User: The target is UDP-glucose 4-epimerase.

Target sequence: MQEQDVVAGLRRVLLTGAAGRIGTAFREEMGARYVFRLADRTLDGLAEGRGHETLAFDIADLAACRRACAGIDTVVHLAADPSMRADFYESLLENNFKGTFNIFRAAADGGCRRVVFASSINAVMGYPADVQVKPDDPIRPPNVYGVSKCFGEALGRYFADQEGLSVICVRIGYYDAGGRRGALDPQSLSRYVSPRDLNQLLARCIDAPDVPFAIVHGLSENRFKYLDLTATRALLGYAPEDDAFTLFGGG

Starting nanobody, numbered sequentially like the target: EVQLVESGGGLVQPGGSLRLSCAASGRTSGIPIMAWYRQAPGKGRELVAGIDSGGGTNYADSVKGRFTISRDNAKNTLYLQMNSLRPEDTAVYYCVAVAREPVDDDPDLFKAKDYWGQGTLVTVSS

Predicted complex (target, then binder):
């Protein structure tokens, strides 16, 4: 039975947006779990965190995206202009639309197994505050930034169905309260996701077997939640630990 | 190129302890991760524990609290302290180093390459 000795190494992960808040928290916690290629537009803000490769490139450059995907198992695509006030012509077109397409195109052409796409709660934040949104509810973005994330979710479905690339879209909530430490309004509390909970979710998205396509919801275990977690728990075993109402709701 | 030599395997009774060592030689700079894998008879290889160059660790659930991975960067040596050993820990244990290597004519790009030791047998039996 000698032919069954298969050597399995750690997954090679391209992390775009690695210098941002989410990327930094993820690479710092998961540096012994994944072999990273840490990427952003510049090397500024990319620490030599634990010897992983760093790479500077513009996601609007398709050829550079193809280089970045070489030898990569999974792309965790965080790079975007994250501003809900971002202008379409000044940043969204190049970064959130063209850049996202280039990453999906390069991952598929390069034979990557999976893209974990950083979508946003803004893909569905047009619903009333008293609605709990499910992954399969119709998109309802309240701004063009949210439209750009809906575009990425639609791309993910296309590449999964038509080109066989595994895609998990993560609708990320209000990450770490934007760095605030004071009390938050109830609507913000219901949309919160902590760094450790999002890190768990991203790792589960990387490691999950046999997922052709999914949309998952990236919230903490808030007492009240704008996004429903039922399908996300069932698919990934996601077990968030933090409750924003406890952390920020009266303290 | 990185060469890895494991030692410390052997026969031990259930509840006992062993300390595995792995000496790395050759080009030992630019190794973000070192790890221990194991392969039990008739099974595939599985990650036991990993450690990055900054001391961050990752453990398989089956060994948490019983095994401790550590790394001496000055000696380029990886260790696995195995306590409270059980018969199901019986396996060949492999040392792994993941090294960055330059891509041919692209000085700004590196590929990760895995280097494996030959393995050391740990048998937990009365």
């Amino acid at each position: 039975m000698q032919e069954q000795d298969v050597v399995a190494g750690l997954r090679r992960v391209l992390l775009t947006g690695a210098a941002g808040r989410i990327g930094t928290a993820f690479r710092e916690e998961m540096g012994a779990r994944y072999v990273f290629r840490l990427a952003d537009r510049t090397l500024d803000g990319l620490a030599e965190g634990r010897g992983h490769e760093t790479l500077a490139f513009d996601i609007a450059d398709l050829a550079a995206c193809r280089r970045a995907c070489a030898g990569i198992d999974t792309v965790v695509h965080l790079a975007a202009d994250p501003s809900m006030r971002a202008d379409f012509y000044e940043s969204l077109l190049e970064n959130n639309f063209k850049g996202t397409f280039n990453i999906f195109r390069a991952a598929a052409d390069g034979g990557c197994r999976r893209v974990v796409f950083a979508s946003s709660i803004n893909a569905v934040m047009g619903y009333p505050a008293d609605v709990q949104v499910k992954p399969d509810d119709p998109i309802r973005p309240p701004n063009v930034y949210g439209v750009s994330k809906c575009f990425g979710e639609a791309l993910g479905r296309y590449f999964a169905d038509q080109e066989g690339l595994s895609v998990i879209c993560v609708r990320i909530g209000y990450y770490d309260a934007g760095g605030r430490r004071g009390a938050l309004d109830p609507q913000s509390l219901s949309r919160y996701v902590s760094p450790r909970d999002l890190n768990q979710l991203l790792a589960r998205c990387i490691d999950a077997p046999d997922v052709p396509f999914a949309i998952v919801h990236g919230l903490s275990e808030n007492r009240f939640k704008y996004l429903d977690l039922t399908a996300t728990r069932a698919l990934l075993g996601y077990a968030p630990e933090d409750d924003a109402f406890t952390l920020f709701g009266g303290g | 190129e990185v060469q890895l030599v494991e030692s410390g395997g052997g026969l031990v009774q259930p509840g006992g302890s062993l300390r595995l060592s792995c000496a790395a030689s050759g080009r030992t700079s630019g190794i973000p991760i070192m790890a221990w894998y194991r392969q039990a008879p008739g099974k595939g290889r599985e990650l036991v524990a990993g450690i990055d160059s900054g001391g961050g660790t990752n453990y398989a659930d089956s060994v948490k609290g019983r095994f401790t991975i550590s790394r001496d960067n000055a000696k380029n040596t990886l260790y696995l302290q195995m306590n409270s050993l059980r018969p199901e820990d019986t396996a060949v244990y492999y040392c792994v180093a993941v090294a960055r290597e330059p891509v041919d004519d692209d000085p700004d790009l590196f590929k990760a390459k895995d280097y494996w030791g030959q393995g050391t047998l740990v048998t937990v039996s009365s």

Expert: Every structure and every effect on binding here comes from computational prediction, not from measurement.

User: Is G50R together with L109K expected to increase the binder's affinity for the target?

Expert: No, a large decrease is expected. In the starting binder, G50 in CDR2 only grazes target A32, while L109 in CDR3 rests against target R37 and L55. With both replaced, the binder has no reliable placement on the target, so there are no new contacts to read. Arginine may be too large for a spot occupied by glycine, and lysine may be repelled by target R37, but this mutant cannot separate the two effects. The starting design remains the parent sequence.

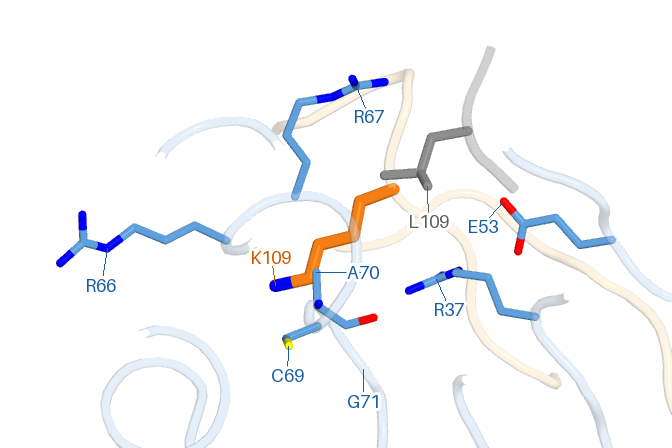
Binder L109K overlaid on the parent's pose near target R37, E53 and R67, with the old side chain gray, the new one orange and target residues blue. Throughout, dashed lines are the polar contacts of just the one model drawn; the discussion ignores those that don't recur across predictions.

User: Is the D52Q mutant predicted to strengthen or weaken binding?

Expert: It is predicted to weaken it sharply. Binder D52, in CDR2, lies against G31 and A32 of a target helix and forms a salt bridge with target R50 in a nearby loop. Glutamine is neutral and one carbon longer, and the mutant yields no trustworthy complex. The lost charge, the added length or both could be responsible. D52 stays.

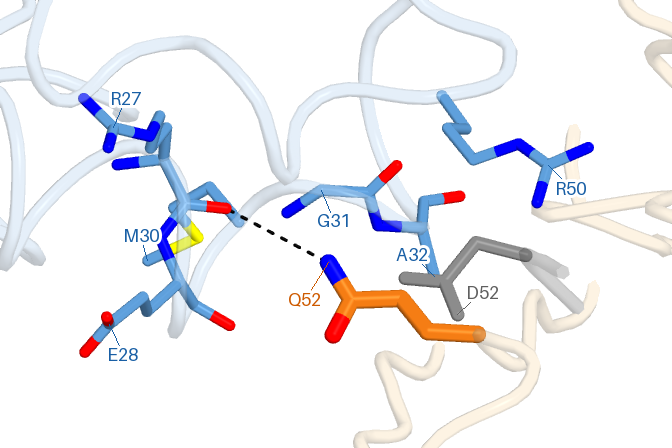
Binder D52Q beside target G31, A32 and R50.

User: Good or bad for binding: I33L, D52E and G56F together?

Expert: Very bad, by prediction. Binder I33 in CDR1 contacts target L10, V35 and H52, D52 pairs with target R50, and G56 in CDR2 brushes target A32. The mutant has no dependable binding mode. Leucine changes the branching, glutamate moves the charge outward, and phenylalanine puts a ring where there was no side chain. Any of these might spoil a close fit, and none is kept.

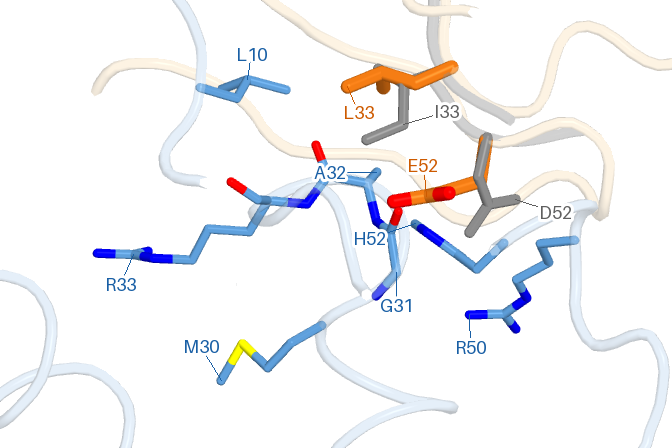
Binder D52E and I33L overlaid on the parent's pose, with target L10, G31, A32, R50 and H52.

User: What does N58D combined with F110L do to binding?

Expert: It strengthens predicted binding. Binder position 58, in CDR2, sits against target A32 and R33 with either side chain, but aspartate adds a salt bridge to R33. In CDR3, L110 keeps what F110 had: contact with target E53 and backbone hydrogen bonds to target R37 and E53. The new charge pair is a plausible source of the gain, although neither replacement is tested alone. Both enter the parent sequence.

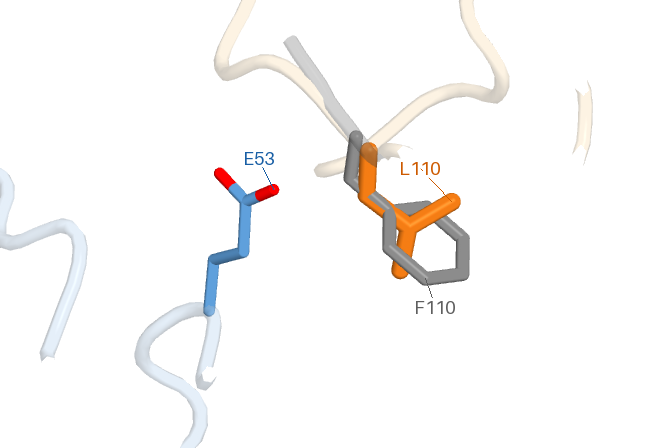
Binder F110L next to target E53.

User: Is the S53R mutant worth pursuing for binding?

Expert: No, it is predicted to bind far worse. Binder S53, in CDR2, hydrogen-bonds to the backbone of target R50. With arginine there, the complex cannot be modelled with confidence. Serine's short reach suggests a close approach to this target loop, where a long, positive side chain could be crowded or repelled by R50. The parent sequence keeps S53.

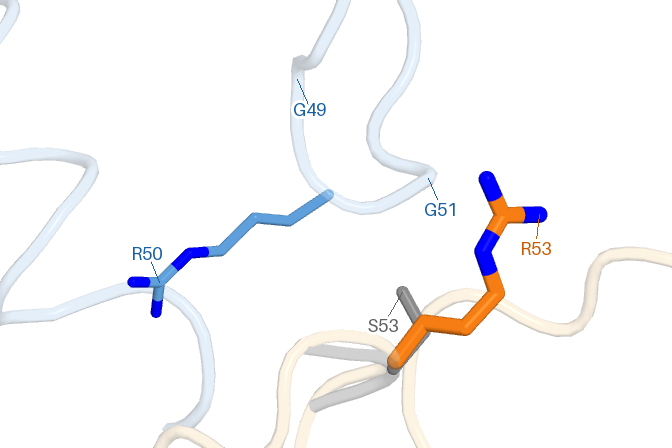
Binder S53R beside target G49, R50 and G51.

User: Is S53R expected to increase affinity when paired with V98Y?

Expert: No, a steep drop is expected. Binder V98, in CDR3, makes a hydrophobic contact with V35 on a target strand, and S53 holds the backbone of target R50. The double mutant finds no convincing position. Since S53R alone produces a large loss, this shows only that tyrosine at 98 does not rescue it. Both replacements are dropped.

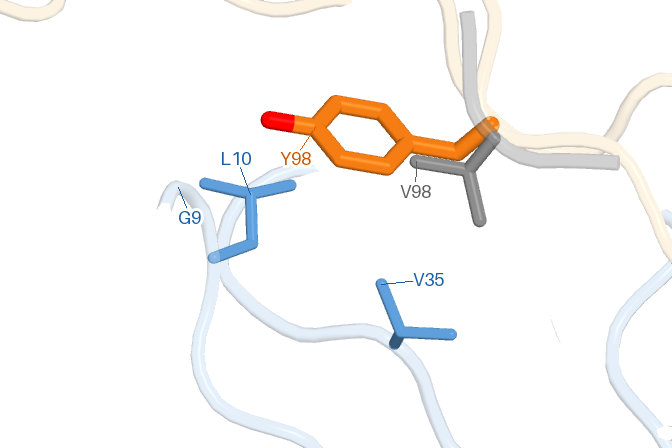
Binder V98Y with target G9, L10 and V35.

User: Is P32L predicted to strengthen or weaken binding?

Expert: It is predicted to strengthen it. In CDR1, binder P32 touches target G51, whereas leucine reaches both G51 and H52. There are losses elsewhere: binder I33 no longer contacts target H52, and binder L110 gives up its backbone hydrogen bonds to target R37 and E53. Broader coverage of the target loop may outweigh these, and removing proline's backbone constraint could also help. L32 joins the parent sequence.

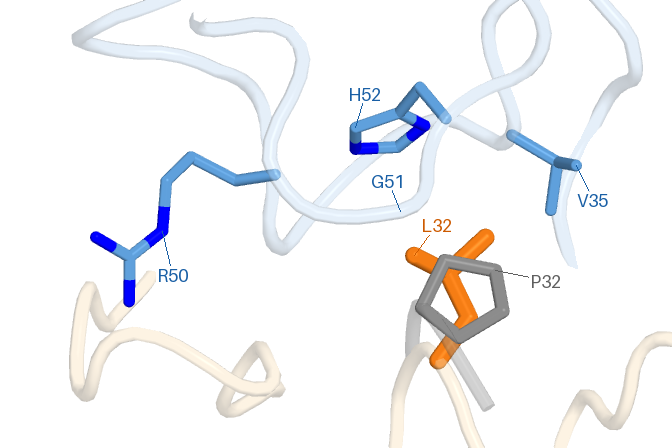
Binder P32L with target V35, R50, G51 and H52.

User: Good or bad for binding: D58N, L109K and L110F together?

Expert: Good, according to the prediction. Back as asparagine, binder residue 58 loses its salt bridge but still lies against target A32 and R33, and it hydrogen-bonds to R33 and the backbone of target E29. In the parent, neither L109 nor L110 has a stable contact with the target. Now K109 lightly touches target R37 and E53, and the restored F110 nestles against target R12, V35, R37 and I72. Binder framework residue L47 also shifts from target L10 to R33.

The aromatic packing and hydrogen bonds may explain the gain, but no single replacement can be credited. Lysine at 109 is tolerated in this setting, which casts more suspicion on G50R in the first mutant. All three replacements are carried forward.

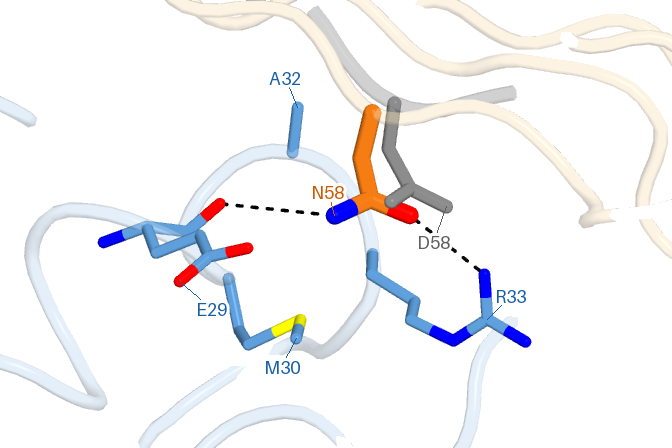
Binder D58N beside target E29, M30, A32 and R33.

User: What does V98W do to binding?

Expert: It greatly weakens modelled binding. In the current parent, binder V98 fits against target L10 and V35, and with tryptophan no credible arrangement emerges. Tryptophan is also hydrophobic, so the likely problem is its bulk. The earlier mutant containing V98Y agrees with that reading, though S53R clouds it. V98 is retained.

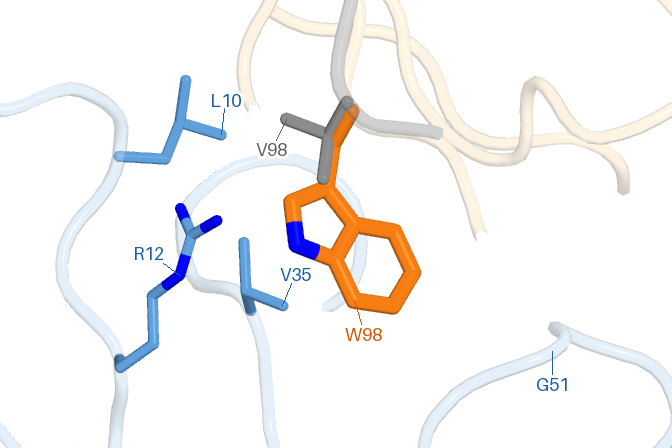
Binder V98W overlaid on the parent's pose, with target L10, R12, V35 and G51.

User: Is the A112K mutant worth pursuing?

Expert: No, its computed binding is much worse. Binder A112, in CDR3, uses its backbone to hydrogen-bond with target R12. Lysine could in principle make the same bond, yet the mutant's placement is unreliable. A long, positive side chain next to that arginine may bring repulsion or crowding. The parent sequence is unchanged.

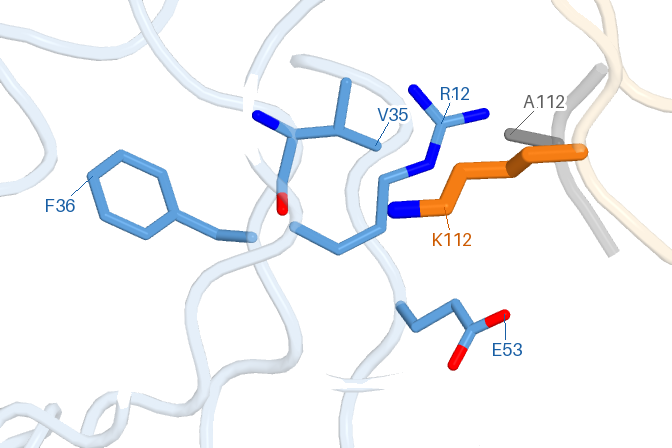
Binder A112K overlaid on the parent's pose, with target R12, V35, F36 and E53.

User: Are G50D and V96A together expected to increase affinity?

Expert: No, a large decrease is expected. Binder G50 just reaches target A32, and V96 in CDR3 just reaches target L10. Such light contacts do not explain why the mutant lacks a well-defined complex. Both mutants that put a charged residue at 50 fare badly, whichever the sign, which hints at limited room. Each carries a second replacement, however, and V96A might disturb the binder's own packing. Neither is adopted.

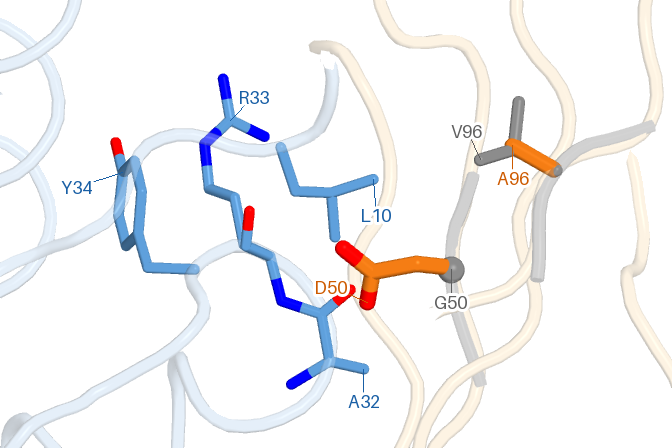
Binder G50D and V96A overlaid on the parent's pose, with target L10, A32, R33 and Y34.

User: Is D52A with K109Y predicted to strengthen or weaken binding?

Expert: It is predicted to weaken it severely, leaving no clear docking geometry. Alanine cannot form the salt bridge that binder D52 makes with target R50, and it offers less surface to target G31 and A32. Binder K109 only skims target R37 and E53. Given the D52Q result, losing aspartate is the likelier cause, though the tyrosine may contribute. The parent keeps D52 and K109.

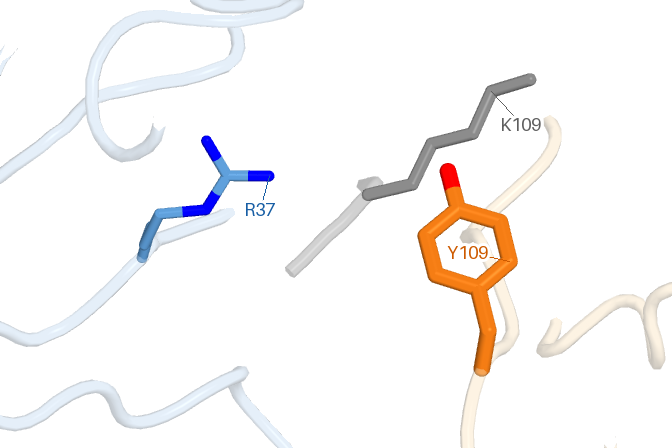
Binder K109Y overlaid on the parent's pose near target R37.

User: Good or bad for binding: D52E alone?

Expert: Very bad, as modelled. Glutamate preserves the negative charge that pairs with target R50, yet the binder no longer settles reliably on the target. Charge alone therefore seems insufficient. Aspartate probably has the length to reach R50 while fitting against target G31 and A32. That fits the other mutants at this position, since glutamine is longer and neutral and alanine is shorter and neutral. D52 stays.

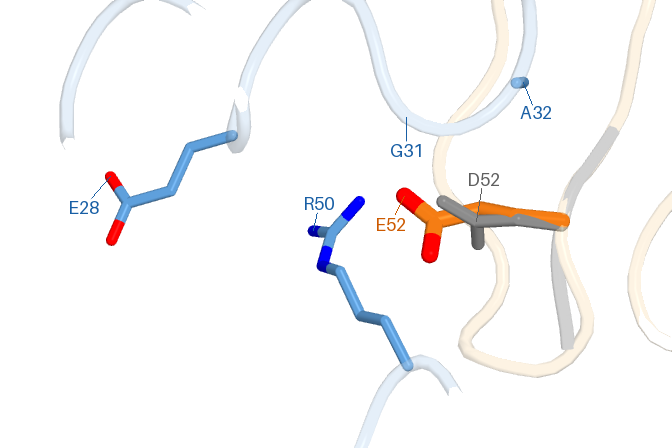
Binder D52E overlaid on the parent's pose, with target E28, G31, A32 and R50.

User: What does L32Y do to binding?

Expert: It strengthens predicted binding. Binder Y32 lies against target G51 and H52, just as leucine does, while binder V98 loses its contact with target L10. The contacts alone do not explain the gain. A flat aromatic ring may cover the glycine backbone and neighbouring histidine more fully. Y32 enters the parent sequence.

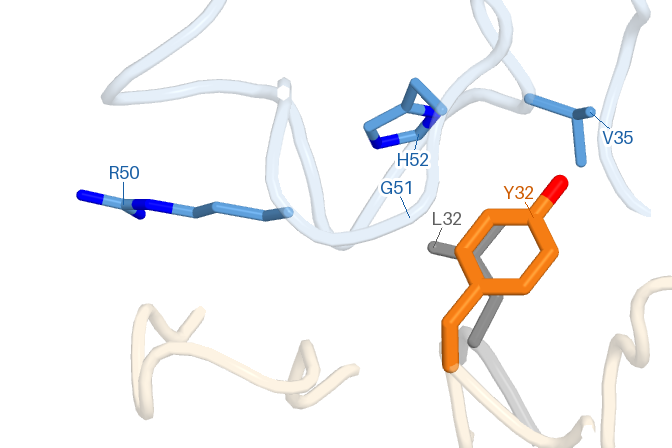
Binder L32Y with target V35, R50, G51 and H52.

User: Which design is best overall, and what does this target want from a binder?

Expert: The best is the parent sequence after L32Y. It has a confidently modelled interface and is predicted to bind far better than the start. Because positions 58 and 110 return to their original residues, it differs from the start only by P32Y and L109K.

Final sequence: EVQLVESGGGLVQPGGSLRLSCAASGRTSGIYIMAWYRQAPGKGRELVAGIDSGGGTNYADSVKGRFTISRDNAKNTLYLQMNSLRPEDTAVYYCVAVAREPVDDDPDKFKAKDYWGQGTLVTVSS

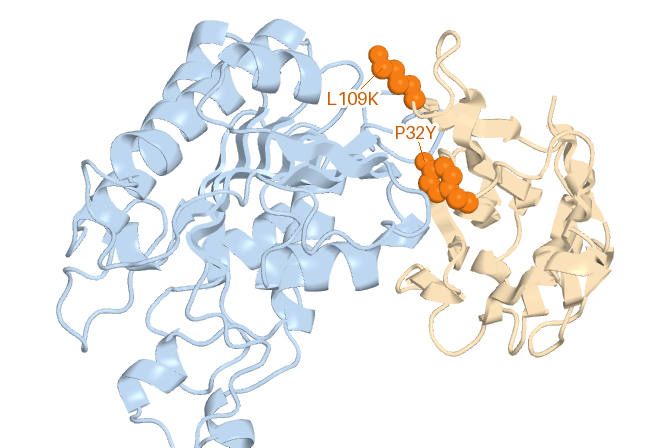
The whole final complex, with the target pale blue, the binder pale orange and the side chains of binder Y32 and K109 as orange spheres.

The predictions favor short polar side chains in CDR2: aspartate at 52 for the salt bridge to target R50, and serine at 53 for that residue's backbone. Position 58 engages target R33, and both asparagine and aspartate appear there in improved mutants. In CDR1, position 32 is where added size helps, with leucine preferred to proline and tyrosine to leucine against target G51 and H52.

Modest hydrophobic residues, binder I33 and V98, meet target L10 and V35, while the backbone of binder A112 and the charge of D114 hold target R12. The binder's framework contributes too, with Y37 on target G9 and L10, L47 on R33, W116 on A8, and D61 paired with R204, though no mutant tests these positions.

The predictions disfavor changing the length or charge of binder D52, placing long positive side chains at 53 or 112 near the target's arginines, and putting a ring as bulky as tryptophan at 98. Keeping glycine at 50 also looks prudent, although that evidence comes only from combined replacements.